# Designing a minibinder for an archelosaur CARD protein

A methionine lies between an arginine and an aspartate on one helix of the target, a CARD domain-containing protein from Archelosauria. A 73-residue minibinder is set against this helix and a second one nearby. All structures and binding outcomes here are computer predictions, and none has been measured.

Target sequence, possibly one domain of the protein: MALTCQRQTILNCMTEGRLNHILDVLRSQQMLSRMDYETITSYPTVTGRARALLDTCLCLGERAAQVVVTVLSVTKCSPLGQGSHYSDCPTHPQVTVPST

Starting binder: GPERMTAAEFNAFLSRQLAELEAQGDRLLDQAGSIAGMSDEQRRRFRYLHAQHKFITKNRREMIRLVERLNAQ

Folding the sequences together gives this model.
């Protein structure tokens, strides 16, 4: 599943707007329980909410993973670098996320 | 009645279990107003309900496949 392999890259590119958009799509498709939604939105930081969202999507499976990838792609936040500077945007953890 | 559930009956059973877990979680959320408003007891109960719901959601397909295998014996 792409979310497992690219977790940190996705977290580094997650904004409040992208996170809210993903939540809206998952809710509109009835993929998200109220317990899931309330737990995800209970965290005070965007990073905390993003971590909870990704964990939930791993439980939900491939369809939910596709929603995350699709929203990130259409908002021009490409954690994978679609022909841009593929080495800058959190491709190496030491610069963006220390290994501790 | 049958000795074992069919895969379709088991899937319906899992749907009912998920719905019951959701109803209990919703009651806790309504009583507390939010997760932040939960007492320690309510939070422990909520975590249990949520963990059970996630377990079923994550493993549903494998459980159905197992039932199909057992019924093919």
């Amino acid at each position: 599943m792409a979310l497992t392999c690219q977790r940190q890259t996705i977290l580094n590119c997650m904004t409040e707007g992208r996170l809210n958009h993903i939540l809206d799509v998952l809710r509109s498709q009835q993929m998200l329980s109220r317990m899931d939604y309330e737990t995800i939105t209970s965290y005070p930081t965007v990073t905390g909410r993003a971590r909870a969202l990704l964990d939930t999507c791993l439980c939900l499976g491939e369809r939910a993973a596709q929603v995350v990838v699709t929203v990130l792609s259409v908002t021009k936040c490409s954690p994978l670098g679609q022909g841009s500077h593929y080495s800058d945007c959190p491709t190496h953890p030491q610069v963006t996320v220390p290994s501790t | 009645g049958p000795e074992r559930m069919t895969a379709a009956e088991f899937n319906a059973f899992l749907s009912r279990q998920l719905a019951e877990l959701e109803a209990q979680g919703d009651r806790l959320l309504d009583q507390a107003g939010s997760i932040a408003g939960m007492s320690d007891e309510q939070r422990r109960r909520f975590r249990y309900l949520h963990a059970q719901h996630k377990f079923i959601t994550k493993n549903r397909r494998e459980m159905i496949r197992l039932v199909e295998r057992l019924n093919a014996q």

At the start, the binder's first helix meets target Ser33 through Glu22, and target Arg34 through Asp26, Leu29 and Asp30. Ile35, in the binder's loop, rests on target Glu38 and Thr39. The second helix gathers Phe46, His50 and His53 around target Met35, while Lys54, Thr57 and Lys58 reach target Cys59 and Leu60.

Every substitution is in the binder. Each variant is made from the baseline, the best design so far, and compared with it.

## 1. Leu29→Ile/Asp30→Asn/Lys58→Glu

What happens when a leucine is reshaped, an acid neutralized and a charge reversed? Computed binding is about the same, and the baseline stays. The binder shifts to a different pose, losing Leu29's packing on target Arg34 and Glu38 and Asp30's salt bridge to Arg34. Lys58 lay against target Cys59, whereas Glu58 sits near the like-charged target Glu62. Since the pose differs, the tie does not show that the original contacts are dispensable.

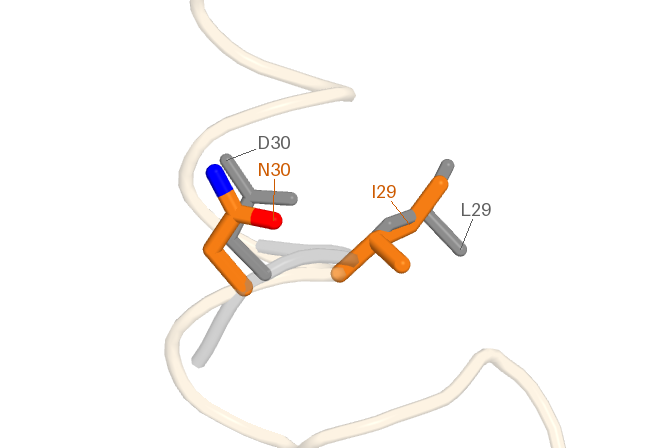
Leu29→Ile/Asp30→Asn with the old binder laid onto the new pose, old side chains gray and new ones orange; target residues, blue in these close-ups, are too distant to be drawn here. These views use one predicted model apiece and draw its polar contacts as dashes; some don't hold up in repeat predictions, and the text doesn't count them.

## 2. Leu29→Phe

How does an aromatic ring fare at position 29? The modelled interaction gets weaker, so the variant is dropped. Leu29 lies against target Arg34 and Glu38, but with phenylalanine the binder cannot be placed reliably. Those charged side chains have greasy stems, which probably accommodate leucine more easily than a broad, rigid ring.

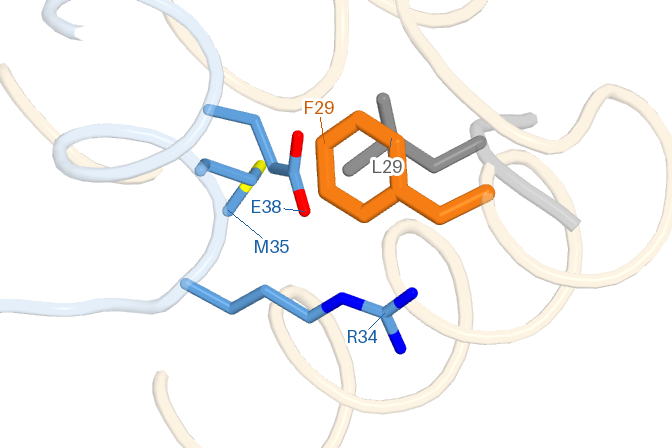
Leu29→Phe beside target Arg34, Met35 and Glu38.

## 3. Lys54→Arg

What follows from exchanging one positive side chain for another? Computed binding goes up, and this variant becomes the baseline. Lys54 packs against target Cys59, while Arg54 forms a hydrogen bond to target Thr56. Arginine's longer reach and additional hydrogen-bond donors plausibly suit this polar stretch of helix.

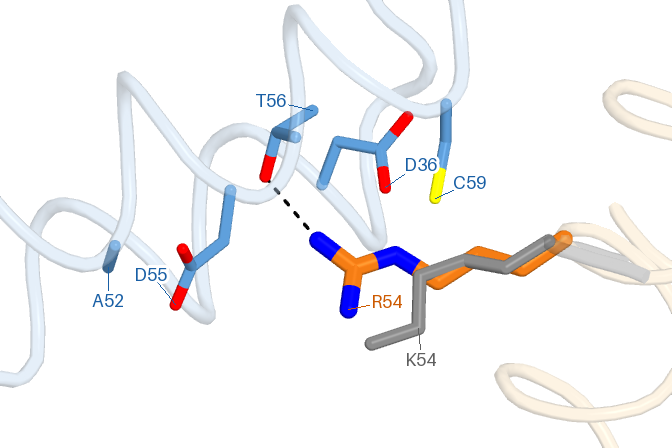
Lys54→Arg with target Asp36, Ala52, Asp55, Thr56 and Cys59.

## 4. Leu49→Phe/Thr57→Phe/Lys58→Ile

What does a more hydrophobic second helix do? It is predicted to impair binding and is not kept. Phe49 only grazes target Met35, as leucine did. Phe57 keeps threonine's contact with target Leu60 and adds Met31, Ile58 takes over lysine's contact with target Cys59, and binder His50 gains packing on target Asp36. These contacts do not explain the decline, but they show that touching more of the target need not help.

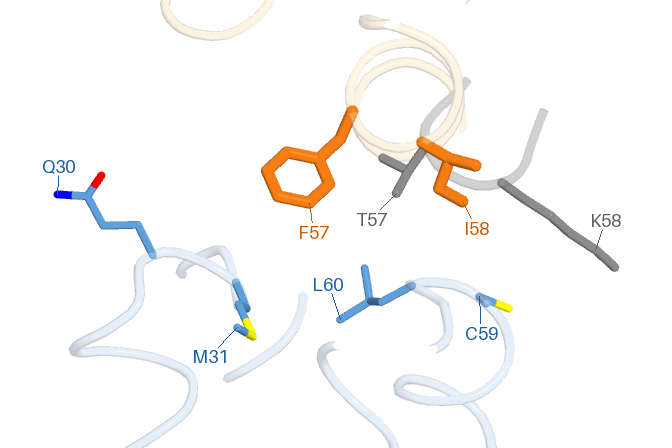
Thr57→Phe/Lys58→Ile with target Gln30, Met31, Cys59 and Leu60.

## 5. Leu29→Tyr/Asp30→Tyr

How do two neighbouring tyrosines compare with leucine and aspartate? This variant is less likely to bind, by the model, and is set aside. The pose changes, and neither tyrosine holds a lasting contact. Losing both the packing on target Arg34 and Glu38 and the salt bridge to Arg34 is a likely cause.

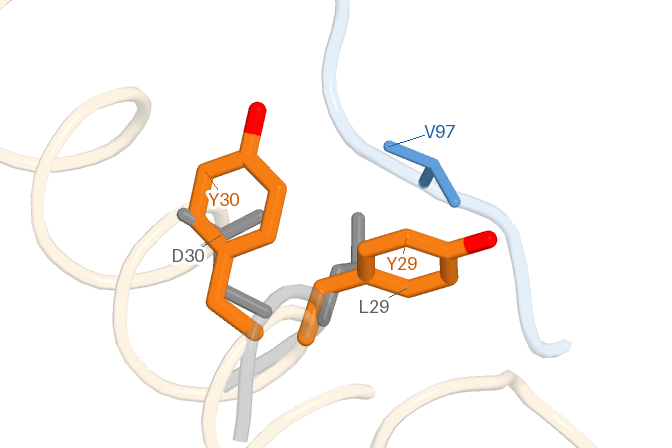
Leu29→Tyr/Asp30→Tyr near target Val97, with the old binder laid onto the new pose.

## 6. Ala51→Gly/Glu68→Arg

What comes of removing a methyl group and reversing a charge on the second helix? The modelled interaction gets stronger, and both substitutions are carried forward. Neither position has a consistent target contact before or after. Elsewhere, binder Leu29 now reaches target Met35, and Arg54 packs against target Cys59. The binder may be seating itself a little differently, though neither substitution can be credited alone.

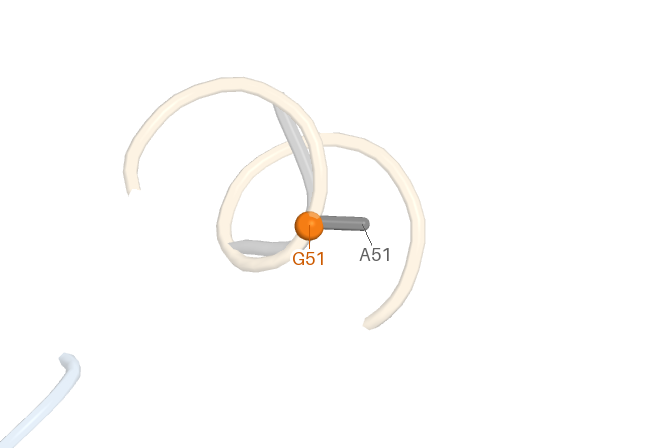
Ala51→Gly, with no target residue near enough to draw.

## 7. Leu29→Met/Phe46→Tyr/Arg54→His

What if methionine, tyrosine and histidine replace three contact residues? Computed binding goes down sharply, and the baseline stands. No dependable pose emerges. In the baseline, Leu29 and Phe46 both touch target Met35, while Arg54 hydrogen-bonds to target Thr56 and the backbone of Asp55. Histidine is shorter and usually uncharged, so it may miss those partners, but the other two substitutions could share the blame.

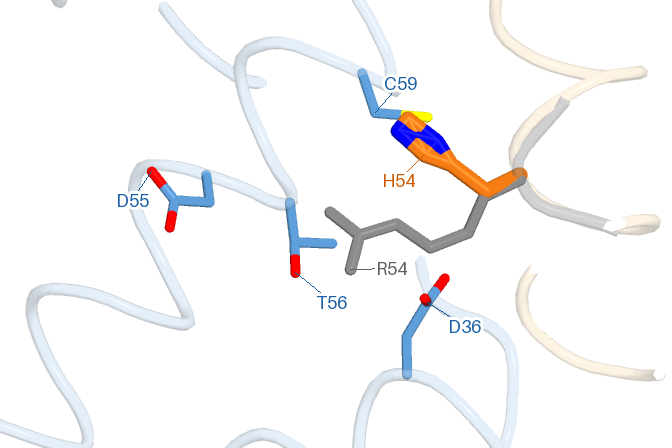
Arg54→His laid onto the baseline pose, with target Asp36, Asp55, Thr56 and Cys59.

## 8. Leu29→Phe/Phe46→Tyr/Leu49→Arg

How does the binder respond to larger side chains around target Met35? It is far less likely to bind, by the model, and the variant is discarded. Its placement becomes uncertain. Phe29 already lowered computed binding on its own. Here a hydroxyl also joins the ring that packed on Met35, and a charge replaces a leucine that brushed it, possibly making the methionine's surroundings too polar.

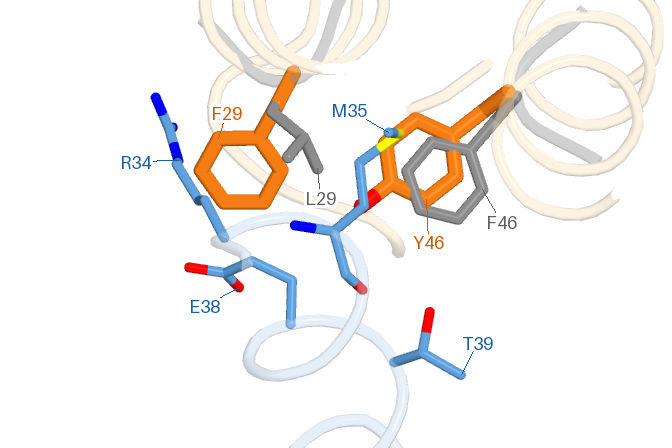
Leu29→Phe/Phe46→Tyr laid onto the baseline pose, with target Arg34, Met35, Glu38 and Thr39.

## 9. Leu29→Glu/Phe46→Leu/Leu49→Thr

What about an acid and two smaller side chains at the same positions? The modelled interaction gets much weaker, leaving the baseline unchanged. Again there is no trustworthy pose. Glu29 would put a negative charge where leucine touched target Glu38, and Leu46 and Thr49 offer less nonpolar surface to target Met35. Either effect could contribute.

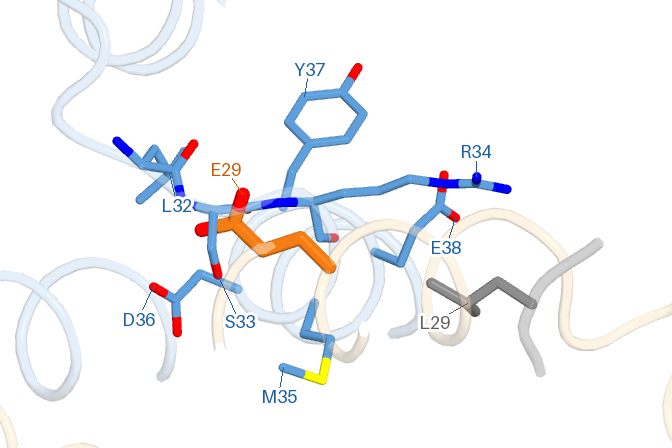
Leu29→Glu laid onto the baseline pose, with target residues Leu32 through Glu38.

## 10. Asp30→Tyr

What does tyrosine at position 30 do on its own? It is predicted to impair binding severely and is rejected. Asp30 forms a salt bridge with target Arg34, and with tyrosine the model finds no convincing arrangement. This single substitution suggests that the charge pair helps fix the binder in place, although tyrosine's bulk may also interfere.

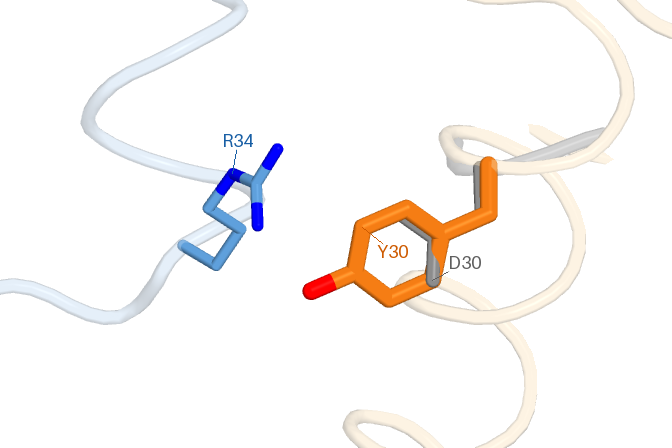
Asp30→Tyr beside target Arg34.

## 11. Leu21→Ile/Glu22→Arg/Lys58→Gly

How do three substitutions at the rim of the interface play out? Computed binding falls steeply, so none is retained. Ile21 and Gly58 remain marginal contacts for target Met35 and Cys59, respectively. Arg22 packs on target Ser33, which glutamate only brushed, while binder Ile35 loses its contact with target Ser42. These small shifts hardly account for the drop. Glycine may loosen the helix, or Arg22 may be repelled by target Arg34.

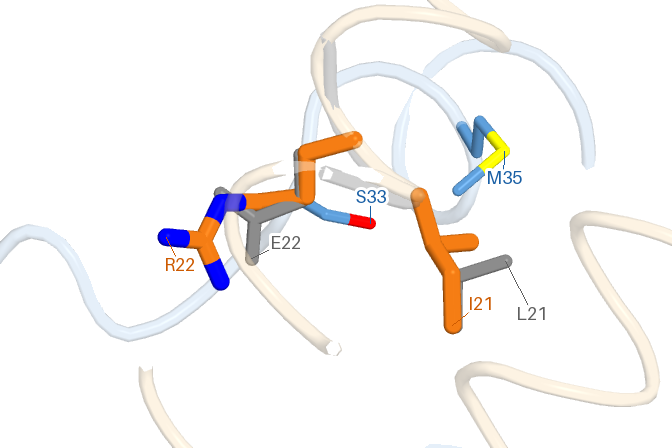
Leu21→Ile/Glu22→Arg near target Ser33 and Met35, with the old binder laid onto the new pose.

## 12. Asp40→Pro/Gln42→Arg/Arg61→Ala

What is the effect of a proline, an arginine and an alanine along the second helix? Together they are predicted to improve binding, and they enter the baseline. None of these positions holds a steady contact in either design, and binder Leu29 loses its packing on target Met35, so the contacts offer no explanation. Proline often suits the start of a helix and might steady this one.

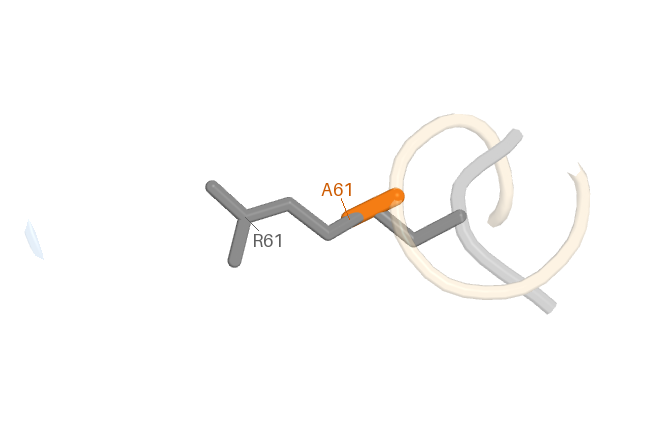
Arg61→Ala, with no target residue close enough to show.

## 13. Glu22→Lys/Arg54→Tyr

How does a charge reversal combine with an aromatic ring at position 54? The variant is much less likely to bind, by the model, and goes no further. Its pose is unresolved. In the baseline, Glu22 touches target Ser33, and Arg54 lies on target Cys59 while hydrogen-bonding to the backbone of Asp55. A stiff tyrosine may be unable to do both jobs, though Lys22 could also be responsible.

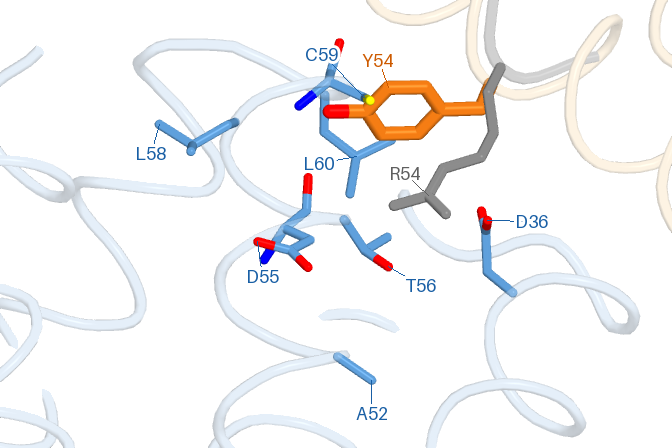
Arg54→Tyr laid onto the baseline pose, with target residues including Asp55, Thr56 and Cys59.

## 14. Ile35→Tyr/Arg54→Val/Thr57→Met

What happens with a ring in the loop and two nonpolar residues in the second helix? Computed binding goes down a long way, and the baseline holds. The binder has no reliable placement. Valine's side chain cannot make Arg54's hydrogen bond. Tyrosine and methionine might also crowd the spots where Ile35 meets target Glu38, Thr39 and Ser42 and where Thr57 meets target Leu60.

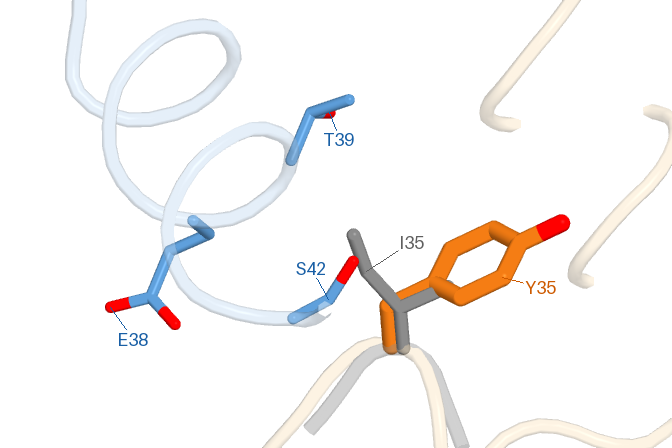
Ile35→Tyr laid onto the baseline pose, with target Glu38, Thr39 and Ser42.

## 15. Phe13→Arg/Leu18→Arg/Ala23→Arg

What do three arginines on the first helix bring? The modelled interaction strengthens, making this the new baseline. Neither the old nor the new side chains keep a contact with the target. However, binder Leu29 regains target Met35, and Thr57 adds target Cys59. Extra positive charge may complement the site's acidic residues, but that is an inference about the group as a whole.

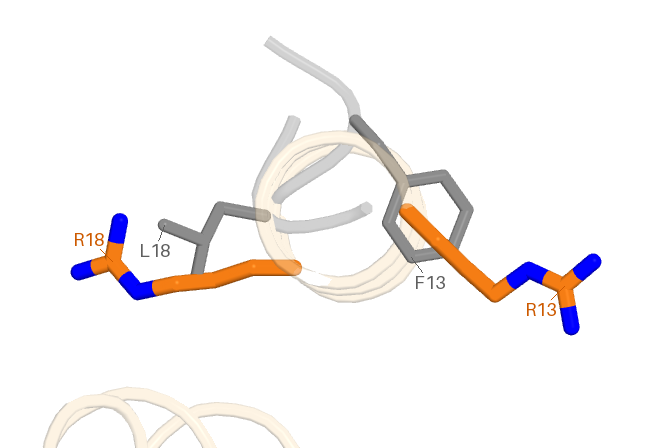
Phe13→Arg/Leu18→Arg, with no target residue within drawing range.

## 16. Leu21→Phe/Gly25→Leu/His50→Tyr

How does added bulk facing target Met35 turn out? It is predicted to impair binding greatly and is not adopted. Leu25 packs on the methionine that glycine only skimmed, while Phe21 loses leucine's faint contact with it. Tyr50 keeps histidine's hydrogen bond to target Asp36 but loses the one to Thr39. Binder Leu29 gains a backbone hydrogen bond to target Arg34, and Ile35 reaches target Ser42, yet Asp26 leaves target Arg34 and Thr57 leaves target Leu60. The bulk may be pushing the binder out of its seat.

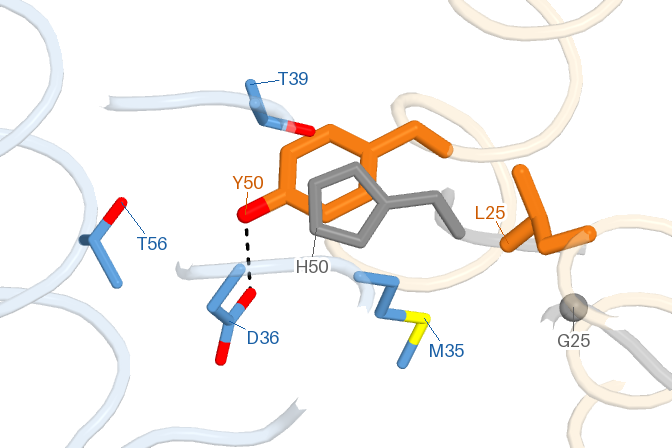
Gly25→Leu/His50→Tyr with target Met35, Asp36, Thr39 and Thr56.

## 17. Asp26→Ala/Ile35→Leu

What results from trimming an aspartate and swapping isoleucine for its isomer? The modelled interaction becomes far weaker, and both substitutions are dropped. Ala26 scarcely reaches target Arg34, where aspartate packed. Leu35 touches target Ser42 in place of Glu38 and Thr39, and binder Leu29 loses target Met35. Both the acid and isoleucine's branching may matter, but this pair cannot separate them.

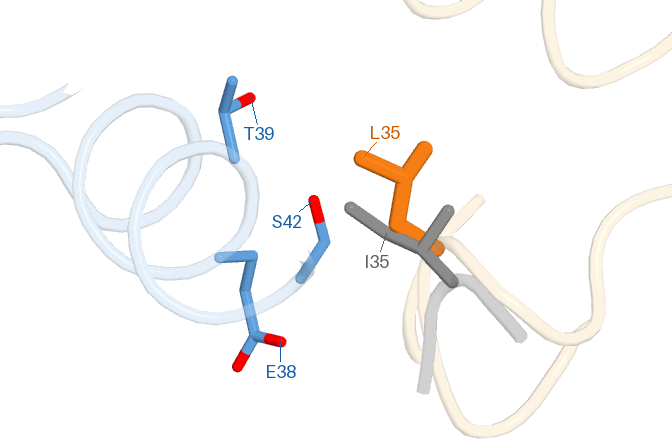
Ile35→Leu with target Glu38, Thr39 and Ser42.

## 18. Leu21→Gln/Asp30→Asn

How do two amide side chains fare? Computed binding drops heavily, so the baseline is retained. The model cannot settle on a pose. Leu21 only brushes target Met35, whereas Asp30 supplies the salt bridge to target Arg34, which neutral asparagine cannot form. Variant 1 carried Asn30 without a predicted loss, but in another pose. The charge therefore seems important to this particular pose, and Gln21 may add to the damage.

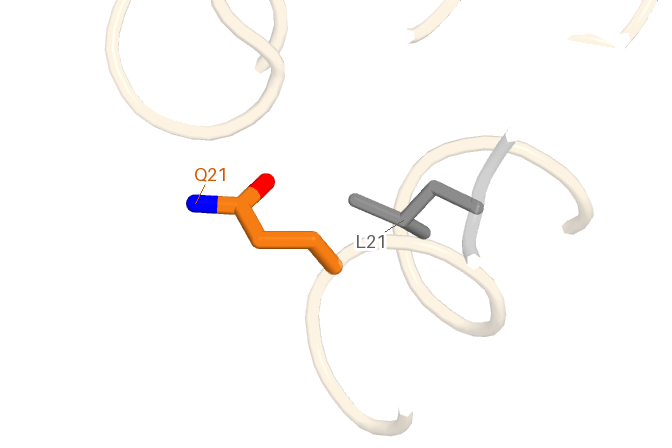
Leu21→Gln laid onto the baseline pose, with no target residue near enough to appear.

## The resulting design

Variant 15 is the best overall. It is far more likely to bind than the starting design, by the model, and its interface is predicted with confidence. It combines Lys54→Arg, Ala51→Gly/Glu68→Arg, Asp40→Pro/Gln42→Arg/Arg61→Ala and Phe13→Arg/Leu18→Arg/Ala23→Arg. Of these residues, only Arg54 steadily touches the target.

Final binder: GPERMTAAEFNARLSRQRAELERQGDRLLDQAGSIAGMSPERRRRFRYLHGQHRFITKNRAEMIRLVRRLNAQ

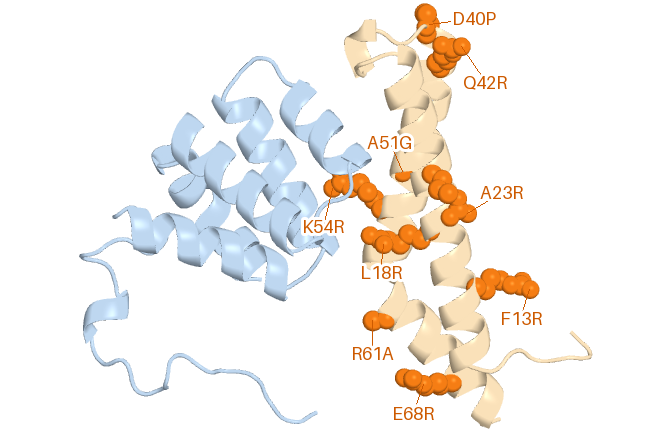
The final complex, with the target pale blue, the binder pale orange and side chains that differ from the start shown as orange spheres.

## What this target wants

The predictions favor surrounding target Met35 with binder Leu29, Phe46, His50 and His53, with His50 also hydrogen-bonding to target Asp36 and Thr39. For target Arg34, they favor an acid at binder position 30, with Asp26 and Leu29 packed alongside. A compact, branched Ile35 in the binder's loop suits target Glu38 and Thr39.

At the other end of the site, the predictions favor binder Arg54, a long hydrogen-bond donor that reaches the backbone of target Asp55 and lies against Cys59. The small Thr57 beside it covers target Cys59 and Leu60.

The best-supported warnings are against phenylalanine at binder position 29 and tyrosine at 30, each tested alone. Combined substitutions also argue, less directly, against replacing Arg54, making position 22 positive, and adding bulk or polarity around target Met35. Beyond Arg54, the predicted gains come from keeping the contact residues and adjusting positions that do not touch the target.